The surface that this nanobody covered on its target, a DUF5655 domain-containing protein, had two parts. One was a helical face, with acidic side chains at one end, arginines at the other and a hydrophobic patch between. Beside it lay a glycine-rich loop and short stretches of strand.

Target sequence: MSEELSDFFALPPFKADEALVKLRRDLRELKPLAEKGTGELVRFEWKGLPVIELSLQAGDKPALAVSLAKKPSQRPDWLKQTLSSSADVRKWLDELKRSLKRWDDED

Starting nanobody sequence: QVQLVESGGGLVQVGGSLRLSCVVSGSISSFTLMGWYRQAPGKRREMVADIFSSGKTNYAGSVKGRFTISRDNAKKTSYLQMNNVKPEDTGVYYCRLLDDEIYWGQGTQVTVSS

Predicted structure:
């Protein structure tokens, strides 16, 4: 395989810390989500119920650890993922928006 | 108005030591990740070290074992202890804070001479 072709098609490195800042901004704009807590674990609630958790994954490979509630409750069942690319973040955001629509429809 | 103020830069001889400090002022919420980056002339800015509020650290391979990052959360300060410096450590060193936003200091020059 040609080394020049792999360089030409190389994706930019995933900057998980920058992605976290952008993701938090995006989530703050999605009503009725409310950001809660401080420190290394970022949390969002939907109408007072925990539905999102985000953190930078520790170690030598930058990633976002994210959790999305299957449905809002005081102790939800979590869908846990590791996001390692901008495409992963976009896909996760799409799933979240579908969840928000579903929860709003059922409320 | 979060501001990051670096200090401690200057001239240092090959094999010597230098300690950089970065003081954060203003209202900060999470104080999650502090780091040091550097830029040599004609090169891109590169990560040197970072440290989470938990104390977990990461280092660039080129400085591992020679540089140590630490932080004092009460003083809102990070430190970069540079030991056994080499000519390739010459550059402008920037403090970086990940809080609600990403903030940068103005930079402090480190020059390693023989």

The binder's CDR3 lay along the target helix from Asp17 to Arg28, while CDR1 and CDR2 gathered around target Glu40. Numbering runs sequentially along each chain and follows no antibody scheme. All structures and effects were obtained by computation, not by experiment. Each candidate added mutations to the incumbent, the best binder up to that point.

## Candidate 1: positions 32 and 100

Thr32Ile changed a residue resting on target Glu40, and Asp100Glu lengthened one salt-bridged to target Arg24 and Arg28. In the predictions, the pair seemed to enhance affinity greatly, and this candidate became the incumbent.

Ile32 still packed on Glu40. Glu100 concentrated on Arg28, packing against it as well as pairing with its charge, while binder Ser30 gained a hydrogen bond to Arg24. Extra nonpolar surface at either position may have helped.

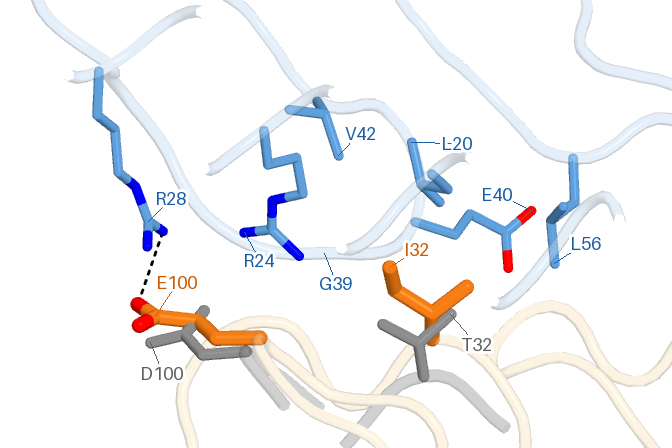
Thr32Ile and Asp100Glu near target Arg24, Arg28 and Glu40, with old side chains gray, new ones orange and target residues blue. Only one of the repeated predictions is pictured each time, with dashes for its possible hydrogen bonds; the discussion ignores those that don't recur across predictions.

## Candidate 2: positions 30 and 100

Ser30Gln replaced a serine hydrogen-bonded to target Arg24 and, backbone to backbone, to Gly39. Glu100Arg reversed the charge facing target Arg28. Together they rendered the binder more potent in predicted binding, and both were carried forward.

Gln30 packed on target Gly37 and Thr38 and hydrogen-bonded to the backbone of Gly39 and Leu41. A long amide plausibly suited this loop, where glycines leave the backbone accessible. Arg100 lay against Arg28 despite their like charges and formed a salt bridge with target Glu35. Binder Glu101 now paired with Arg28.

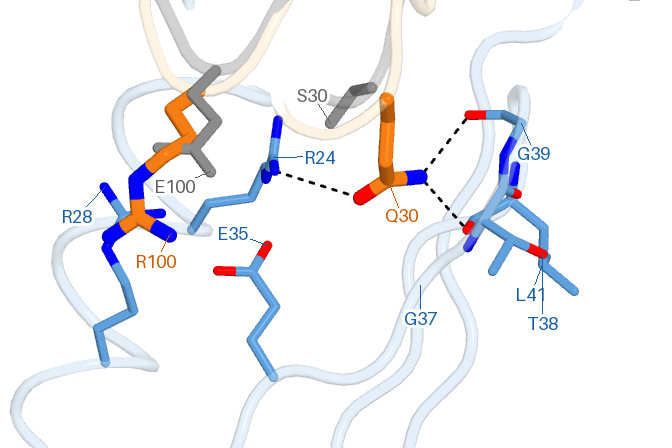
Ser30Gln and Glu100Arg with target Arg28, Glu35 and the loop around Gly39.

## Candidate 3: positions 58 and 98

Asn58Asp put a charge on a residue that grazed target Ala58 and Gly59, and Leu98Met altered one packed on target Asp17. Against the incumbent, this variant lost heavily on predicted affinity.

It could not be placed confidently on the target, so no contacts were available to explain why such modest changes cost so much.

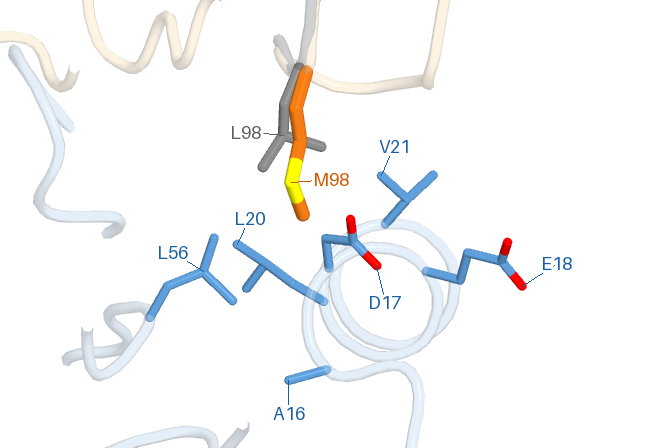
Leu98Met laid onto the earlier pose, near target Asp17, Leu20 and Val21.

## Candidate 4: positions 98 and 102

Leu98Lys changed the same neighbor of target Asp17, and Ile102Thr changed a residue packed on target Glu18 and Val21. The modelled binder was likely much looser than the incumbent.

Again no reliable pose emerged. Lysine might have complemented Asp17, but making both side chains more polar probably left the helix's hydrophobic patch poorly covered.

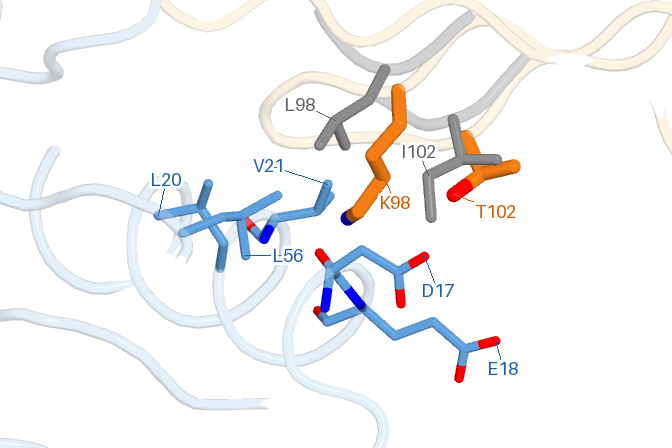
Leu98Lys and Ile102Thr laid onto the earlier pose, near target Asp17, Glu18 and Val21.

## Candidate 5: positions 29 and 102

Ser29Glu added an acid where serine brushed target Arg24, and Ile102Val shortened the side chain resting on target Glu18 and Val21. For this pair, computed binding was lower.

Glu29 formed a salt bridge with Arg24 but also approached the like charge of target Glu35. Val102 hardly reached Val21, although binder Leu98 now packed there. Repulsion, thinner packing or both may have outweighed the new ion pair.

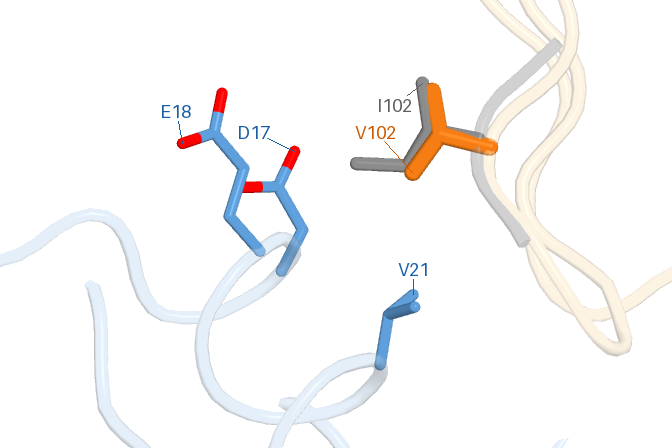
Ile102Val beside target Asp17, Glu18 and Val21.

## Candidate 6: positions 29, 33, 53 and 98

Ser29Gln and Leu33Thr altered residues in slight contact with target Arg24 and Leu56, respectively. Ser53Tyr replaced a serine that packed on target Gly39 and hydrogen-bonded to Glu40, and Leu98Phe enlarged the neighbor of target Asp17. When introduced into this binder, they were predicted to impair binding severely.

Phe98 spread over Asp17, Leu20 and Val21, and Thr33 still skimmed Leu56, but Gln29 had no steady partner. Tyr53 kept only the Gly39 contact, and its bulk may have suited the loop poorly.

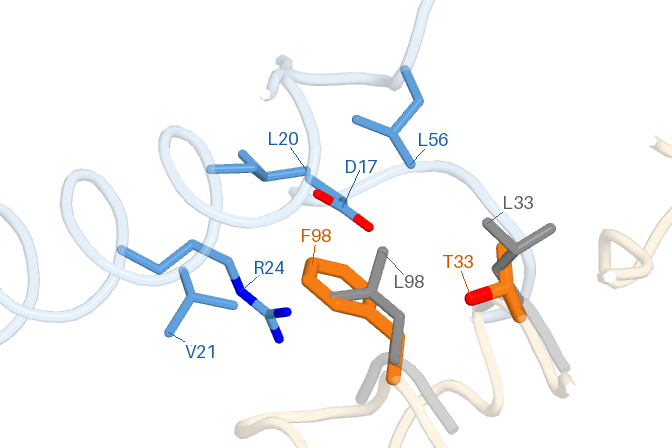
Leu98Phe and Leu33Thr near target Asp17, Leu20, Val21 and Leu56.

## Candidate 7: positions 56 and 57

Lys56Arg changed a residue at the fringe of target Ala58, and Thr57Ile changed one with no lasting target contact. They seemed to leave predicted affinity about intact, and the incumbent stayed.

Arg56 made a salt bridge with target Glu40 and a hydrogen bond to the backbone of target Leu56, while Ile57 remained unengaged. Binder Ser54 lost its backbone hydrogen bond to Glu40, which may have offset the gain.

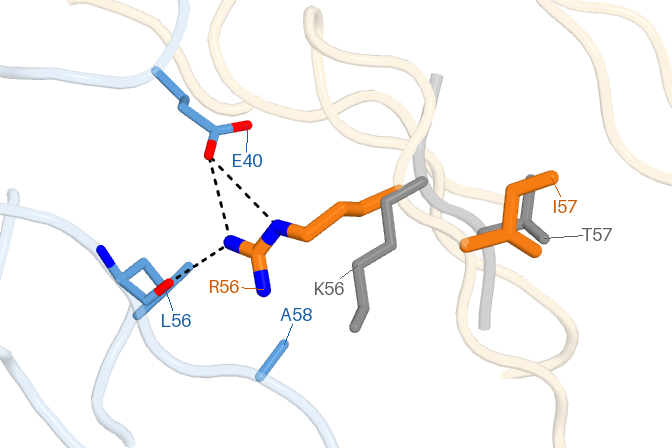
Lys56Arg and Thr57Ile near target Glu40, Leu56 and Ala58.

## Candidate 8: positions 52 to 54 and 99

Phe52Thr removed a ring packed on target Glu40, Leu56 and Ala58. Ser53Asn and Ser54Arg replaced serines hydrogen-bonded to Glu40, and Asp99Glu lengthened a residue whose backbone bonded to target Arg24. The set rendered the binder far less potent in computed binding.

Its placement was uncertain. Losing both the aromatic cover and the compact hydroxyls around Glu40 was a plausible cause, though no mutation could be singled out.

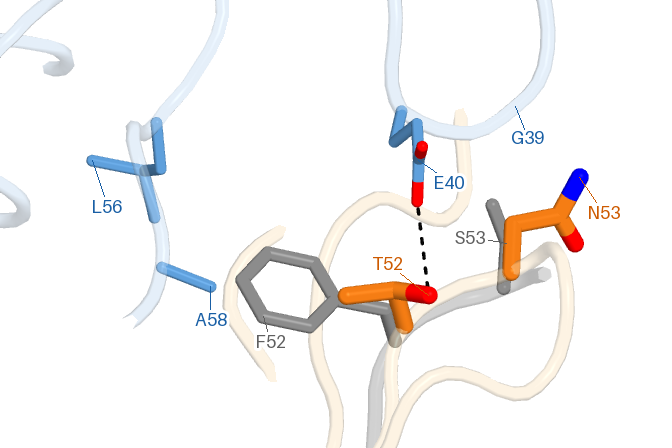
Phe52Thr and Ser53Asn near target Gly39, Glu40, Leu56 and Ala58.

## Candidate 9: positions 53, 96, 99 and 101

Ser53Glu put an acid beside target Glu40, and Asp99Trp added bulk at the backbone contact with target Arg24. Arg96Asn and Glu101Tyr replaced residues salt-bridged to the target helix, the former to Asp17 and the latter to Arg25 and Arg28. The variant lost to the incumbent by a wide margin on predicted affinity.

The binder adopted a different pose. Asn96 bonded to Arg24, Tyr101 lay on target Gly39, Glu40 and Leu41, and neither Glu53 nor Trp99 held a contact. The lost charge pairs had probably helped orient CDR3.

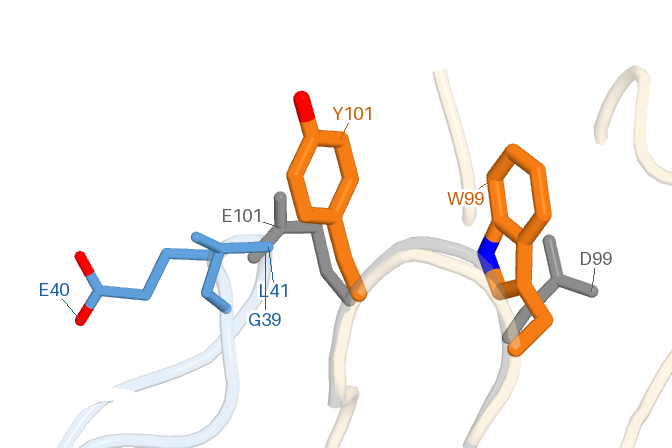
Glu101Tyr and Asp99Trp with target Gly39, Glu40 and Leu41, the old binder laid onto the new pose.

## Candidate 10: positions 32 and 53

Ile32Glu and Ser53Lys charged residues that had met target Glu40, by packing and hydrogen bonding respectively. The result was predicted to bind far more loosely than the incumbent.

Both new side chains merely grazed target Gly39. Binder Gln30 lost its hydrogen bonds to the loop, and Ser54 its backbone bond to Glu40. Repulsion between Glu32 and Glu40, or crowding by lysine, could have unsettled the whole patch.

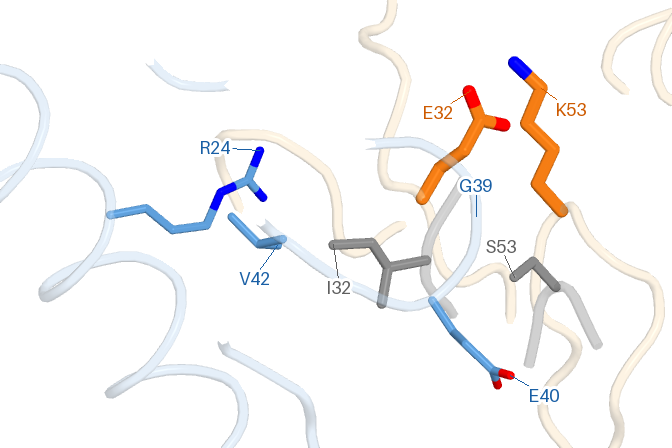
Ile32Glu and Ser53Lys near target Gly39 and Glu40.

## Candidate 11: positions 98 and 100

Leu98Thr shrank the residue on target Asp17, and Arg100Lys replaced the arginine that lay against target Arg28 and paired with Glu35. For this combination, modelled binding was lower.

Thr98 added a hydrogen bond to Asp17, and binder Arg96 gained a salt bridge to target Glu18. Lys100, however, stayed beside Arg28 without reaching Glu35, perhaps leaving the repulsion uncompensated. Binder Ile32 and Ser53 also lost their packing on the target loop.

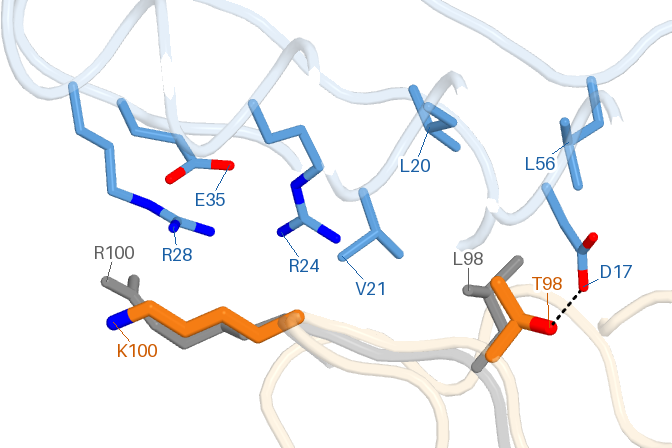
Arg100Lys and Leu98Thr with target Asp17, Arg28 and Glu35.

## Candidate 12: positions 96 and 102

Arg96Pro removed the salt-bridge partner of target Asp17, and Ile102Val again trimmed the side chain on target Glu18 and Val21. Introducing them greatly impaired predicted binding.

No trustworthy pose resulted. Candidate 5 had retained a pose with Val102, so suspicion fell on proline, which both removes the charge and constrains the backbone.

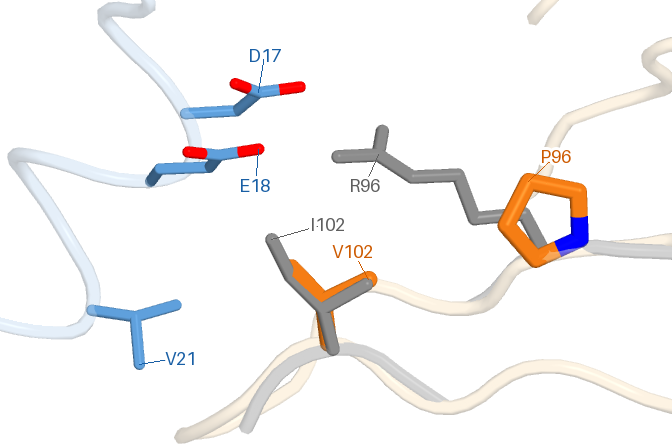
Ile102Val and Arg96Pro laid onto the earlier pose, near target Asp17, Glu18 and Val21.

## Candidate 13: positions 58 and 99

Asn58Thr altered the light contact with target Ala58 and Gly59, and Asp99Gly removed the side chain from the residue bonded to target Arg24. Computationally, they seemed to diminish affinity.

Gly99 kept the backbone hydrogen bond, and Thr58 still brushed Gly59. Elsewhere, binder Gln30 and Ser53 lost part of their hold on the target loop. Glycine's flexibility might have contributed, but the local contacts did not explain the loss.

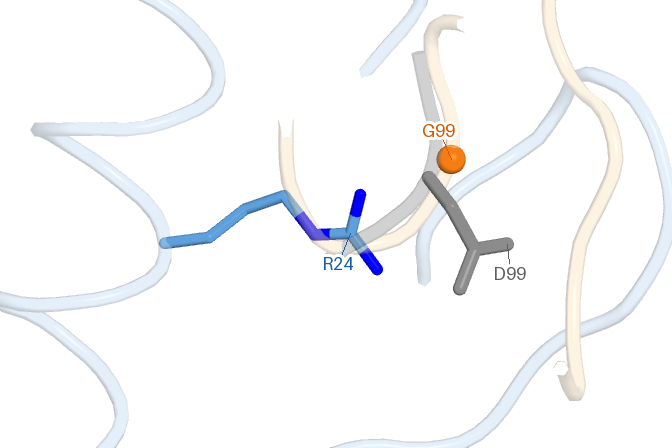
Asp99Gly beside target Arg24.

## Candidate 14: positions 30 and 56

Gln30Ser restored the original serine where glutamine had engaged the target loop from Gly37 to Leu41. Lys56Tyr placed a ring near target Ala58, which lysine had only skimmed. These mutations rendered the binder much less potent in the predictions.

Tyr56 packed on Ala58, but Ser30 bonded only to target Arg24. Binder Ser53 no longer packed on Gly39, and Glu101 lost its salt bridge to target Arg28. This fitted the idea of Gln30 as an anchor, although tyrosine may have shared the blame.

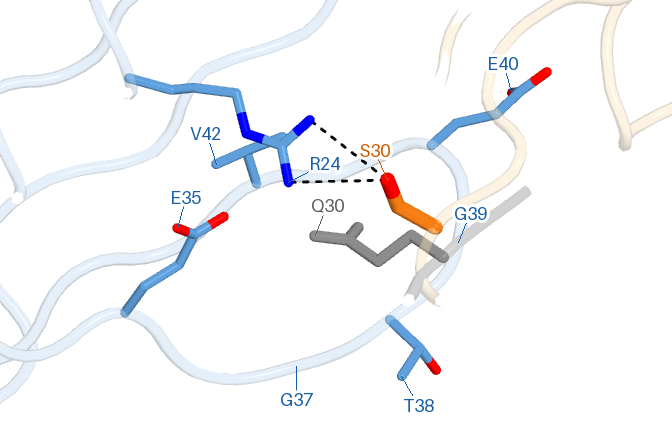
Gln30Ser with target Arg24 and the loop from Gly37 to Glu40.

## Candidate 15: positions 31, 53, 56 and 99

Phe31Gln changed a residue without a steady target contact, and Ser53Ala removed the hydroxyl from a residue engaging target Gly39 and Glu40. Lys56Arg returned to the edge of target Ala58, and Asp99Ala trimmed the residue bonded to target Arg24. Against the incumbent, this variant won on predicted affinity and took its place.

Ala53 still packed on Gly39, Gln31 brushed it, and Ala99 kept the backbone bond. Arg56 paired with Glu40, this time with binder Ser54's backbone bond preserved. Gln30 extended its hold on the loop, though Glu101 let go of target Arg28. A closer fit to the loop was the likely benefit, with no single mutation demonstrably responsible.

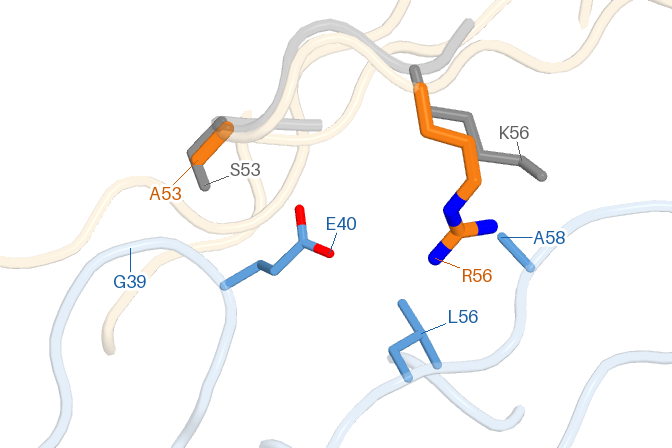
Ser53Ala and Lys56Arg with target Gly39, Glu40, Leu56 and Ala58.

## Candidate 16: positions 52 and 58

Phe52Asn replaced the ring on target Glu40, Leu56 and Ala58, and Asn58Leu changed a residue barely reaching target Ala58 and Gly59. The modelled binder was likely far looser than the incumbent.

No dependable pose was found. As in candidate 8, a small polar side chain probably could not replace the ring's packing, though Leu58 may also have mattered.

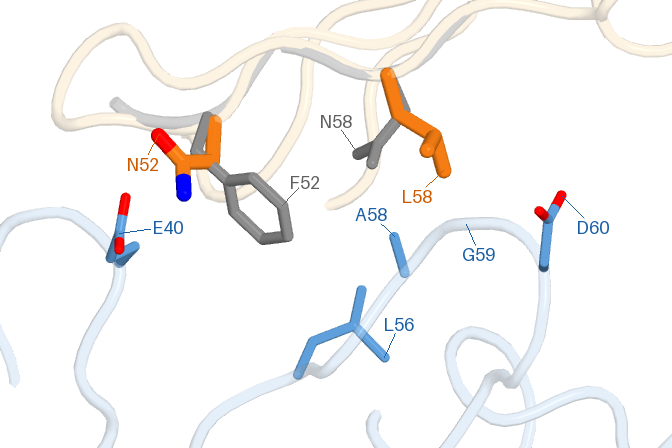
Phe52Asn and Asn58Leu laid onto the earlier pose, near target Glu40, Leu56, Ala58 and Gly59.

## What the predictions favored

Candidate 15 was the best overall, with a confidently modelled interface and far stronger predicted binding than the start. It carried Ser30Gln, Phe31Gln, Thr32Ile, Ser53Ala, Lys56Arg, Asp99Ala and Asp100Arg.

Final sequence: QVQLVESGGGLVQVGGSLRLSCVVSGSISQQILMGWYRQAPGKRREMVADIFASGRTNYAGSVKGRFTISRDNAKKTSYLQMNNVKPEDTGVYYCRLLAREIYWGQGTQVTVSS

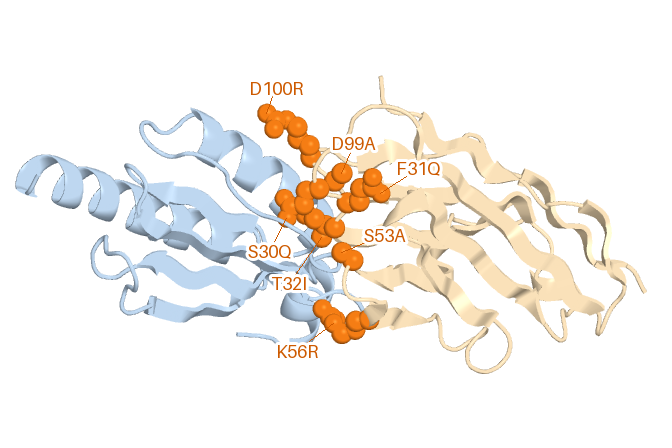
The final complex, with the target pale blue, the binder pale orange and side chains that differ from the start as orange spheres.

Because mutations always came in groups, individual preferences remained inferences. At the target loop, the predictions favored a long amide at binder position 30 to bond to exposed backbone, and a small residue at 53. Target Glu40 was best surrounded by the binder's nonpolar Ile32 and Phe52, the hydroxyl of Ser54 and the positive charge of Arg56.

Along the target helix, they favored complementary charges, with binder Arg96 facing Asp17 and Glu101 facing Arg25. Binder Leu98 and Ile102 supplied hydrophobic packing, and Arg100 lay against Arg28. Position 99 bonded to Arg24 through its backbone, and alanine sufficed.

The changes to avoid were those that accompanied predicted losses: removing the ring at binder position 52, placing charge or bulk at 53 or an acid at 32, shortening 30 or 102, replacing Asn58 or Leu98, and giving up the salt bridges at 96 and 101.